The target is peptidyl-tRNA hydrolase from Entamoeba.

Target sequence: MEYKMVLCVRNDIPMSIGKKCSQCAHAAIGCFQKAMEISPECIIEWENQGAKKVVVKIEDVKEFEVMKQTYEELGILYYEVVDAGRTEINPGTITVLGVGPGPTVLIDVVTGDKHLL

Starting nanobody, numbered sequentially: QVQLVESGGGLVQAGGSLRLSCAASGRTDIINVMGWFRQAPGKEREFVAAIRLIGGSTYYADSVKGRFTISRDNAKNTVYLQMNSLKPEDTAVYYCAASLGLFNVGKEKIYLYWGQGTQVTVSS

Modelled complex:
Amino acid sequence: MEYKMVLCVRNDIPMSIGKKCSQCAHAAIGCFQKAMEISPECIIEWENQGAKKVVVKIEDVKEFEVMKQTYEELGILYYEVVDAGRTEINPGTITVLGVGPGPTVLIDVVTGDKHLL
Amino acid sequence: QVQLVESGGGLVQAGGSLRLSCAASGRTDIINVMGWFRQAPGKEREFVAAIRLIGGSTYYADSVKGRFTISRDNAKNTVYLQMNSLKPEDTAVYYCAASLGLFNVGKEKIYLYWGQGTQVTVSS
């Protein structure tokens, strides 16, 4: 069974390319640490397959709430990256939703139709 | 695509033991978690125990921890629930369930496949 991680980046808020990259790194590390705590076997399988990561863009914050609810119902891990805030972005803004690692078939229920960043 | 069949239910006196079995057939290669739920008359179905098929990690409801043990046959398509020190409160229909997900294993909603149930009755 194929495993992957998907990093869902808010494209509706002002973030530089470098900021998007750093926020994606936070999401990947957060997903990894939570998965290692809960199911390290999932990490081993994902890494044995090459640790696939896909970055997609999200254009509306409401998408994150639907995604989180669906992934809870499917038993798929997710991790929210919250920015501390600067003058560009309000404190507490969710910038990236990291999903997985987990079965591609389940992850794609929501992210399969999202556009690559 | 996945069928689950429970067995091993019955009538037992308080303090006794039973072992439930769940045989999975069909597309068993897609299953990542198997678990047990139970439903007493007039109550909502509740989580009992689960096992992740990769790695073998287990999770138990607080009400059964230390008394029940979930395990898996290495031949792979059967899970067991060893129920010891049974109480009248354990009386219920026990359901085997399977999920493609790996997280939130105590939540009923992640389980897509269900068996028909097997009755366990614990008398005083």

All structures and binding changes here are computed predictions, not laboratory observations.

The first candidate pairs Gly55Arg in the nanobody's CDR2 with Ile110Trp in CDR3. Gly55 grazes the target's Glu41, while Ile110 rests against its Leu74 and Gly75. When these substitutions are introduced, predicted binding declines. No reliable pose emerges, perhaps because one of the larger side chains lacks room.

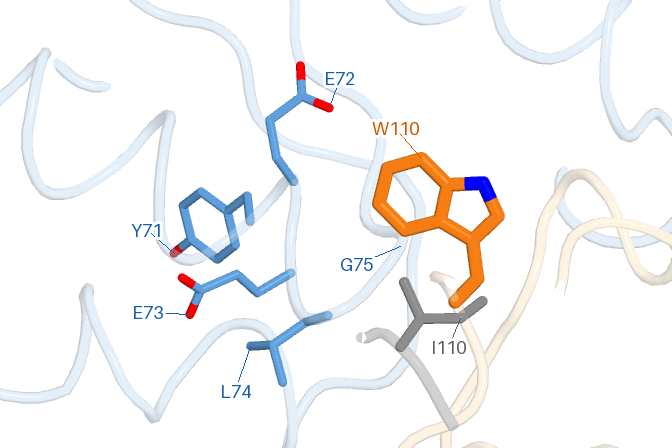
Ile110Trp near the target's Leu74 and Gly75, with the old side chain gray, the new one orange and target residues blue. Throughout, dashed lines are the polar contacts of just the one model drawn; some don't hold up in repeat predictions, and the text doesn't count them.

Next come Arg52Tyr, Leu102Thr and Phe103Thr. Arg52 hydrogen-bonds to the target's Ile38 backbone and touches Ser39. In CDR3, Leu102 contacts the target's Tyr3 and Cys42, and Phe103 spans its Ala35, Ile38, Ser39 and Gly75 through Leu77. Following these changes, the modelled complex is more stable, making this the running best.

Tyr52 keeps only the Ser39 contact. Thr102 meets the target's Cys42 and Pro103, and Thr103 sits against Gly75 through Leu77. Both threonines preserve backbone hydrogen bonds to Gly75, so compact side chains may let the loop settle comfortably there.

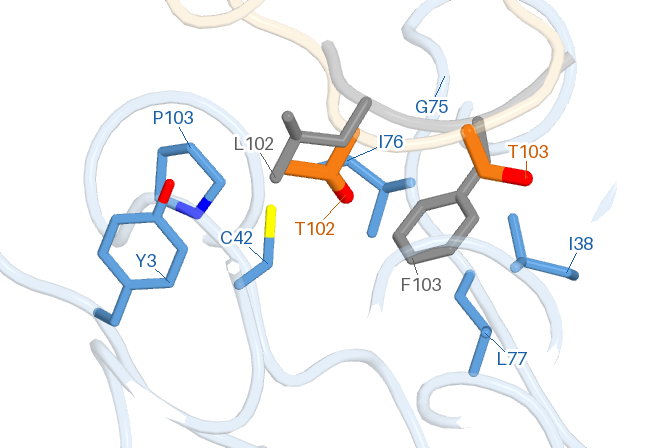
Leu102Thr and Phe103Thr beside the target's Cys42, Gly75, Ile76 and Leu77.

Tyr59His replaces a CDR2 residue now hydrogen-bonded to the target's Ile38 backbone, and Leu112Arg replaces a CDR3 residue with no lasting contact. Predicted binding is better than that of the running best, and both carry forward. His59 loses the hydrogen bond and Arg112 merely brushes the target's Leu74, so the contacts don't explain the gain.

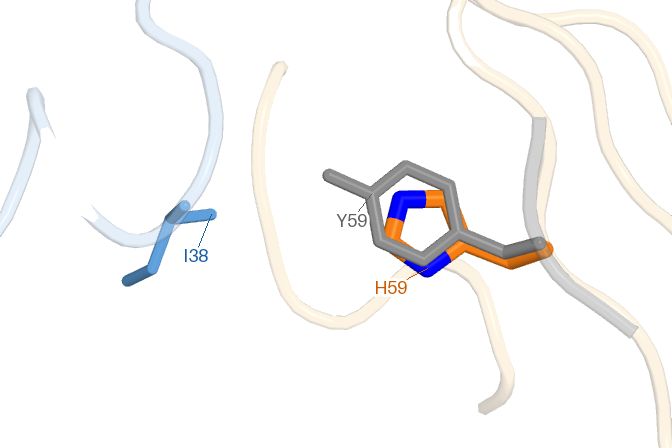
Tyr59His and the target's Ile38.

The next candidate combines Asp29Glu, Gly101Ser and Thr102Ala. Asp29, in CDR1, grazes the target's Met1. Gly101 lightly touches its Leu74, Gly75 and Leu106, while Thr102 contacts Cys42 and bonds to Gly75. With these substitutions, predicted binding drops sharply, leaving no dependable pose. Serine may crowd the glycine's space, or alanine may sacrifice useful packing.

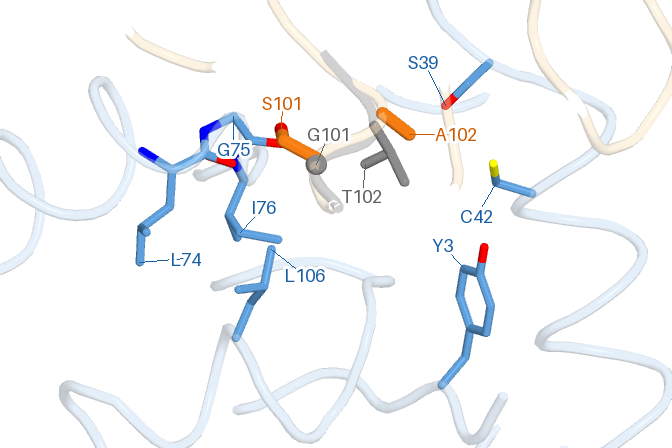
Gly101Ser and Thr102Ala overlaid on the earlier pose, near the target's Cys42, Gly75 and Leu106.

Asp29Arg, Ser57Asp and Leu100Glu alter all three binding loops. Asp29 skims the target's Met1, Ser57 hydrogen-bonds to its Glu41, and Leu100 leans on its Leu106. Following these changes, the computed complex is far less stable, with no clear placement. Two mismatches are plausible: Asp57 could repel Glu41, and Glu100 brings charge to a hydrophobic contact.

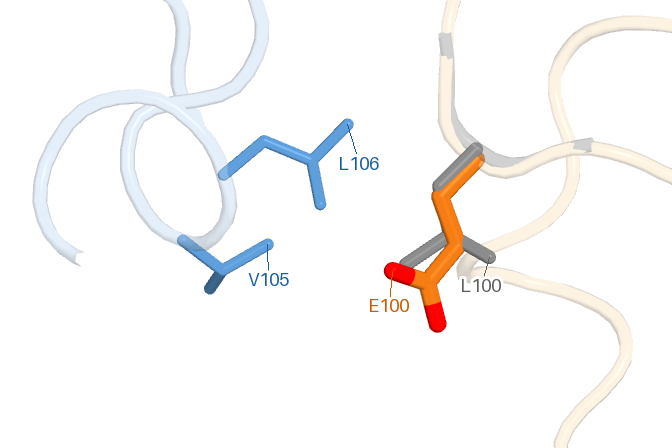
Leu100Glu overlaid on the earlier pose, by the target's Val105 and Leu106.

Thr102Phe and Thr103Tyr replace the threonines bonded to the target's Gly75, while Arg112Gln changes the residue brushing its Leu74. Expected binding is much worse than that of the running best, and the pose is unresolved. Phenylalanine occupied position 103 at the start, so one ring can fit, but two adjacent rings may overcrowd the loop.

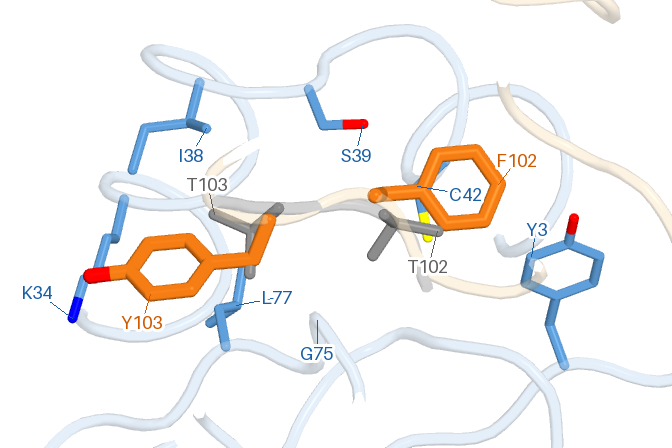
Thr102Phe and Thr103Tyr near the target's Ile38, Cys42, Gly75 and Leu77.

Asp29Ser and Gly55Lys change residues at the fringe of the target's Met1 and Glu41, respectively. When they enter the running best, predicted binding declines. Ser29 still grazes Met1, and Lys55 packs against Glu41 and hydrogen-bonds to it through its own backbone. The added contacts don't account for the loss, though giving up glycine's flexibility might.

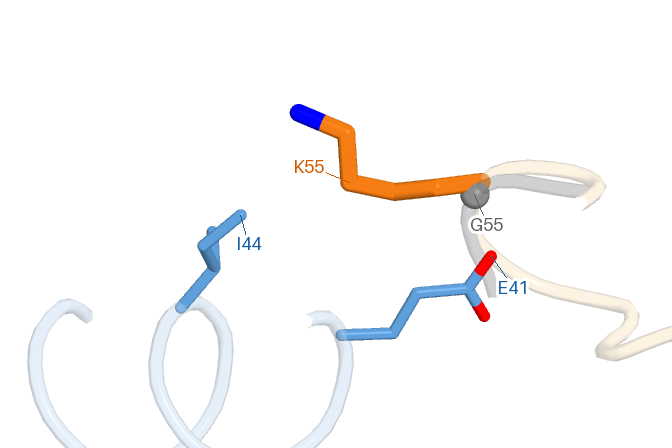
Gly55Lys beside the target's Glu41 and Ile44.

Gly55Leu and Gly101Arg replace two glycines, one just reaching the target's Glu41 and the other its Leu74, Gly75 and Leu106. Following the pair, the modelled complex is much less stable and has no trustworthy pose. Glycine permits close approaches and unusual backbone angles, which either loop may need.

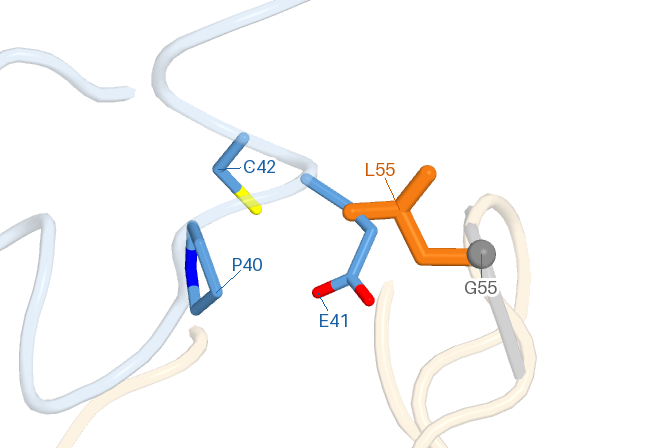
Gly55Leu overlaid on the earlier pose, near the target's Pro40, Glu41 and Cys42.

Leu100Met changes the residue against the target's Leu106, and Thr103Ser the one along its Gly75 through Leu77. Predicted binding is about on par with that of the running best, which stays in place. Both new residues keep the old contacts, including the backbone bond to Gly75, probably because methionine remains hydrophobic and serine remains small and polar.

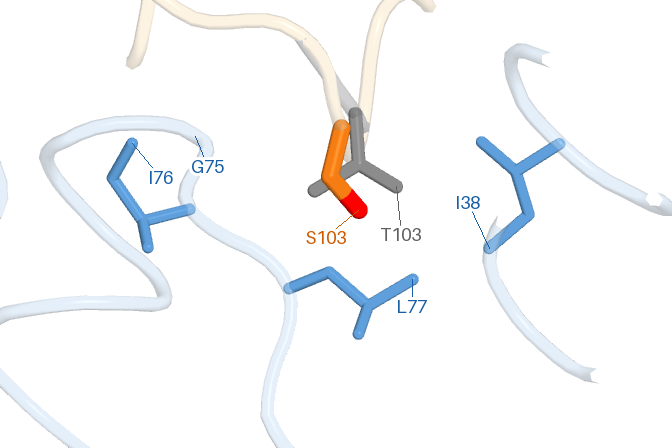
Thr103Ser beside the target's Gly75, Ile76 and Leu77.

In CDR2, Leu53Met changes a residue with no consistent target contact, and Ile54Ala shortens one resting on the target's Glu41. When both are introduced, predicted binding improves, giving a new running best. Met53 stays off the target and Ala54 still meets Glu41. Elsewhere, the binder's Lys109 gains a salt bridge to the target's Glu73, hinting that the nanobody seats itself a little differently.

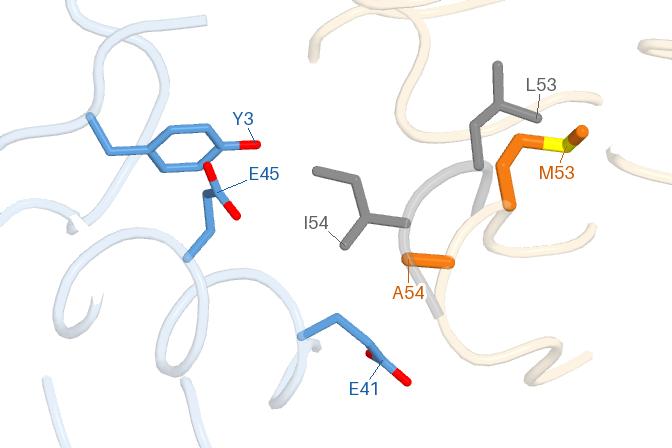
Leu53Met and Ile54Ala near the target's Glu41 and Glu45.

Tyr52Asp and Gly101Thr follow. Tyr52 now only skims the target's Ile38 and Ser39, and Gly101 lies lightly against its Leu74, Gly75 and Leu106. After these substitutions, the computed complex is far less stable, with no convincing pose. A branched side chain may not fit at 101, and aspartate adds negative charge near an already acidic stretch of the target.

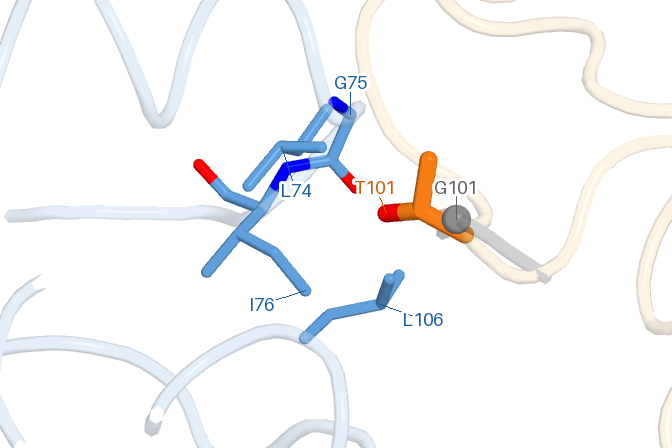
Gly101Thr overlaid on the earlier pose, near the target's Leu74, Gly75 and Leu106.

Tyr52His again changes the residue by the target's Ile38 and Ser39, this time with Leu100Tyr at the contact with its Leu106. Expected binding is much worse than that of the running best, and the placement is uncertain. A rigid tyrosine may fit poorly where leucine and methionine sit comfortably, although His52 could also be responsible.

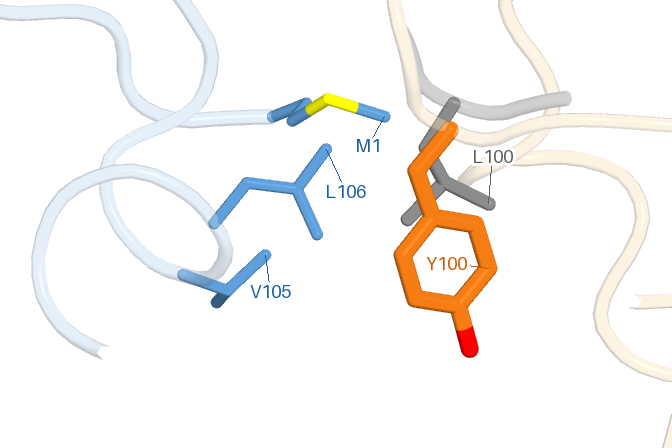
Leu100Tyr near the target's Met1, Val105 and Leu106.

Gly101Leu and Thr102Ser alter neighbors in CDR3, the first skirting the target's Leu74, Gly75 and Leu106, the second touching Cys42 and bonded to Gly75. With both in place, predicted binding falls steeply and no reliable pose remains. Serine is a modest change, so leucine's bulk seems the likelier cause.

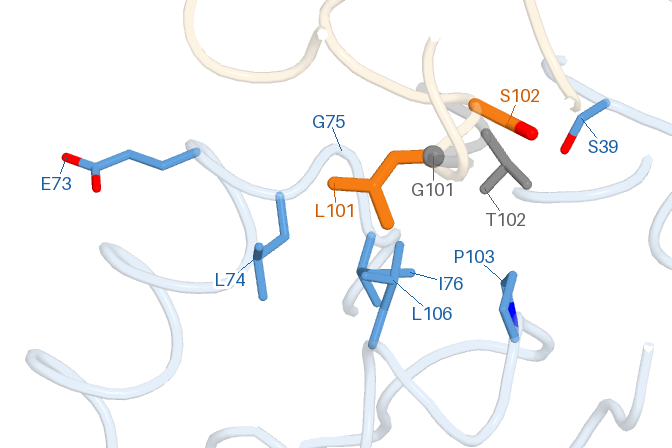
Gly101Leu and Thr102Ser overlaid on the earlier pose, near the target's Leu74, Gly75 and Leu106.

Val33Ile enlarges a CDR1 residue without regular target contact, while Leu100Ile reshapes the side chain against the target's Leu106. Following these substitutions, the modelled complex is more stable and becomes the running best. Ile33 remains off the target, Ile100 keeps its partner, and the binder's Thr102 gains another hydrogen bond to the target's Gly75 backbone. Either isoleucine may help position CDR3.

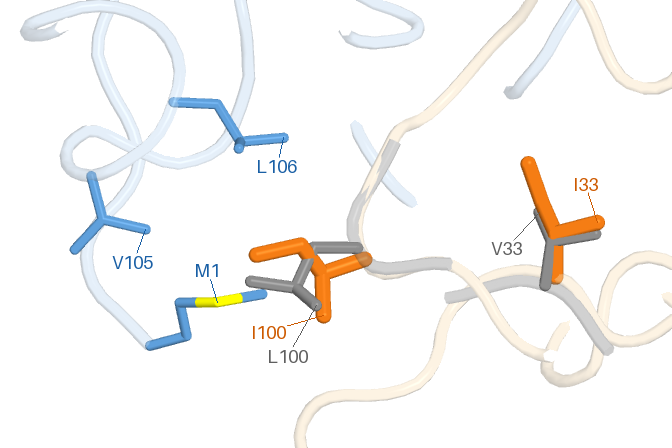
Val33Ile and Leu100Ile with the target's Met1, Val105 and Leu106.

Ile30Val trims the CDR1 residue touching the target's Met1. It comes with Asn104Lys in CDR3, where asparagine hydrogen-bonds to both the backbone and side chain of the target's Glu72. Predicted binding is far worse than that of the running best, with no settled pose. Lysine complements glutamate's charge, but probably cannot reproduce the short amide's bonding geometry.

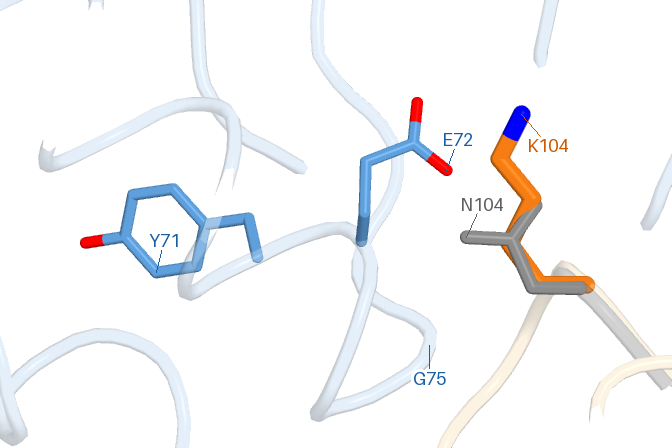
Asn104Lys near the target's Tyr71, Glu72 and Gly75.

Another candidate joins Gly101Leu with Thr102Gln. Gly101 borders the target's Leu74, Gly75 and Leu106, and Thr102 touches Cys42 while bonding twice to Gly75. When these are introduced, predicted binding declines sharply, without a dependable pose. Leucine may again be too large, and glutamine may overshoot threonine's close hydrogen bond.

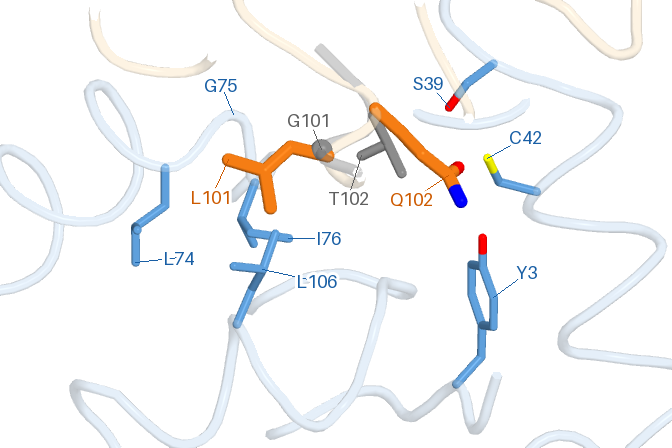
Gly101Leu and Thr102Gln overlaid on the earlier pose, near the target's Cys42, Gly75 and Leu106.

Ala54Ile and Ile100Leu restore the starting residues at the contacts with the target's Glu41 and Leu106. Following the reversions, the computed complex is less stable. Both positions keep their partners, so the difference may lie in finer shape. At least one of Ala54 and Ile100 appears to help.

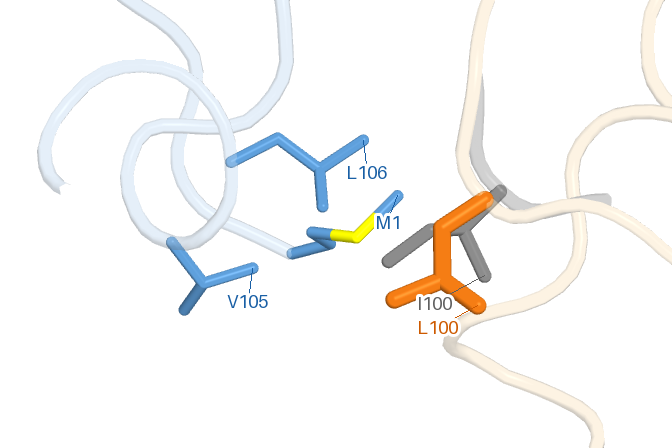
Ile100Leu beside the target's Val105 and Leu106.

Asn104Lys and Lys107Tyr change two CDR3 residues that hold the target's Glu72, through hydrogen bonds and a salt bridge, respectively. Expected binding is much worse than that of the running best, and no clear pose emerges. Tyrosine cannot form the salt bridge, and lysine at 104 apparently fails to compensate.

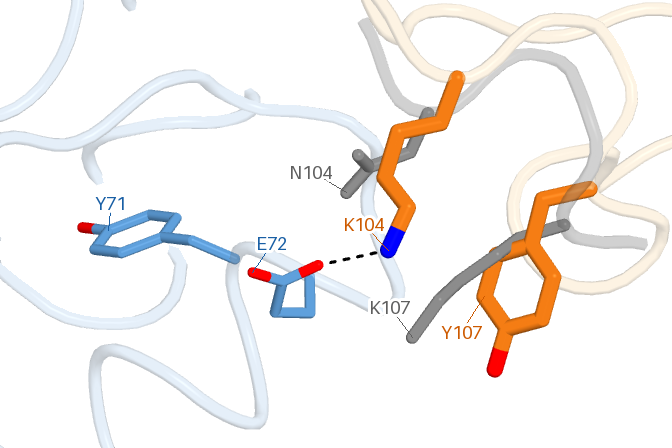
Asn104Lys and Lys107Tyr near the target's Tyr71 and Glu72.

The best design overall carries Val33Ile, Arg52Tyr, Leu53Met, Ile54Ala, Tyr59His, Leu100Ile, Leu102Thr, Phe103Thr and Leu112Arg. It is predicted to bind far better than the starting nanobody, with a confidently modelled interface.

Final sequence: QVQLVESGGGLVQAGGSLRLSCAASGRTDIINIMGWFRQAPGKEREFVAAIYMAGGSTHYADSVKGRFTISRDNAKNTVYLQMNSLKPEDTAVYYCAASIGTTNVGKEKIYRYWGQGTQVTVSS

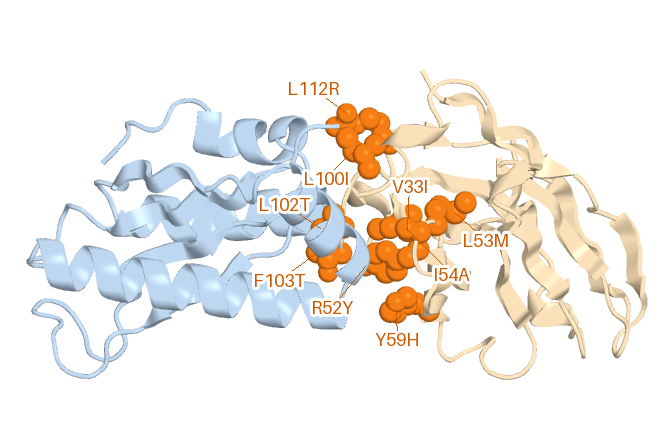
The final complex, with the target pale blue, the binder pale orange and side chains that differ from the start as orange spheres.

The predictions favor a binder whose CDR3 closely follows the target from Glu72 to Leu77. Compact residues at binder positions 102 and 103 suit the backbone bonds to the target's Gly75, with threonine at both or, apparently, serine at 103. Asn104 and Lys107 hold the target's Glu72, Lys109 pairs with its Glu73, and Ile110 bonds to the Glu73 backbone while covering Leu74 and Gly75. Position 100 favors a nonaromatic hydrophobic side chain, such as isoleucine, against the target's Leu106. Around this core, the binder's Ile30 meets the target's Met1, Asn32 hydrogen-bonds to Tyr3, and a small Ala54 rests on Glu41.

Because substitutions always came in groups, the warnings are inferences. Every candidate replacing the binder's Gly55, Gly101 or Asn104 is predicted to bind less well. The models also argue against paired aromatic rings at 102 and 103, glutamate or tyrosine at 100, and new acidic residues near the target's Glu41. Overall, they favor a close fit with well-placed hydrogen bonds over added bulk.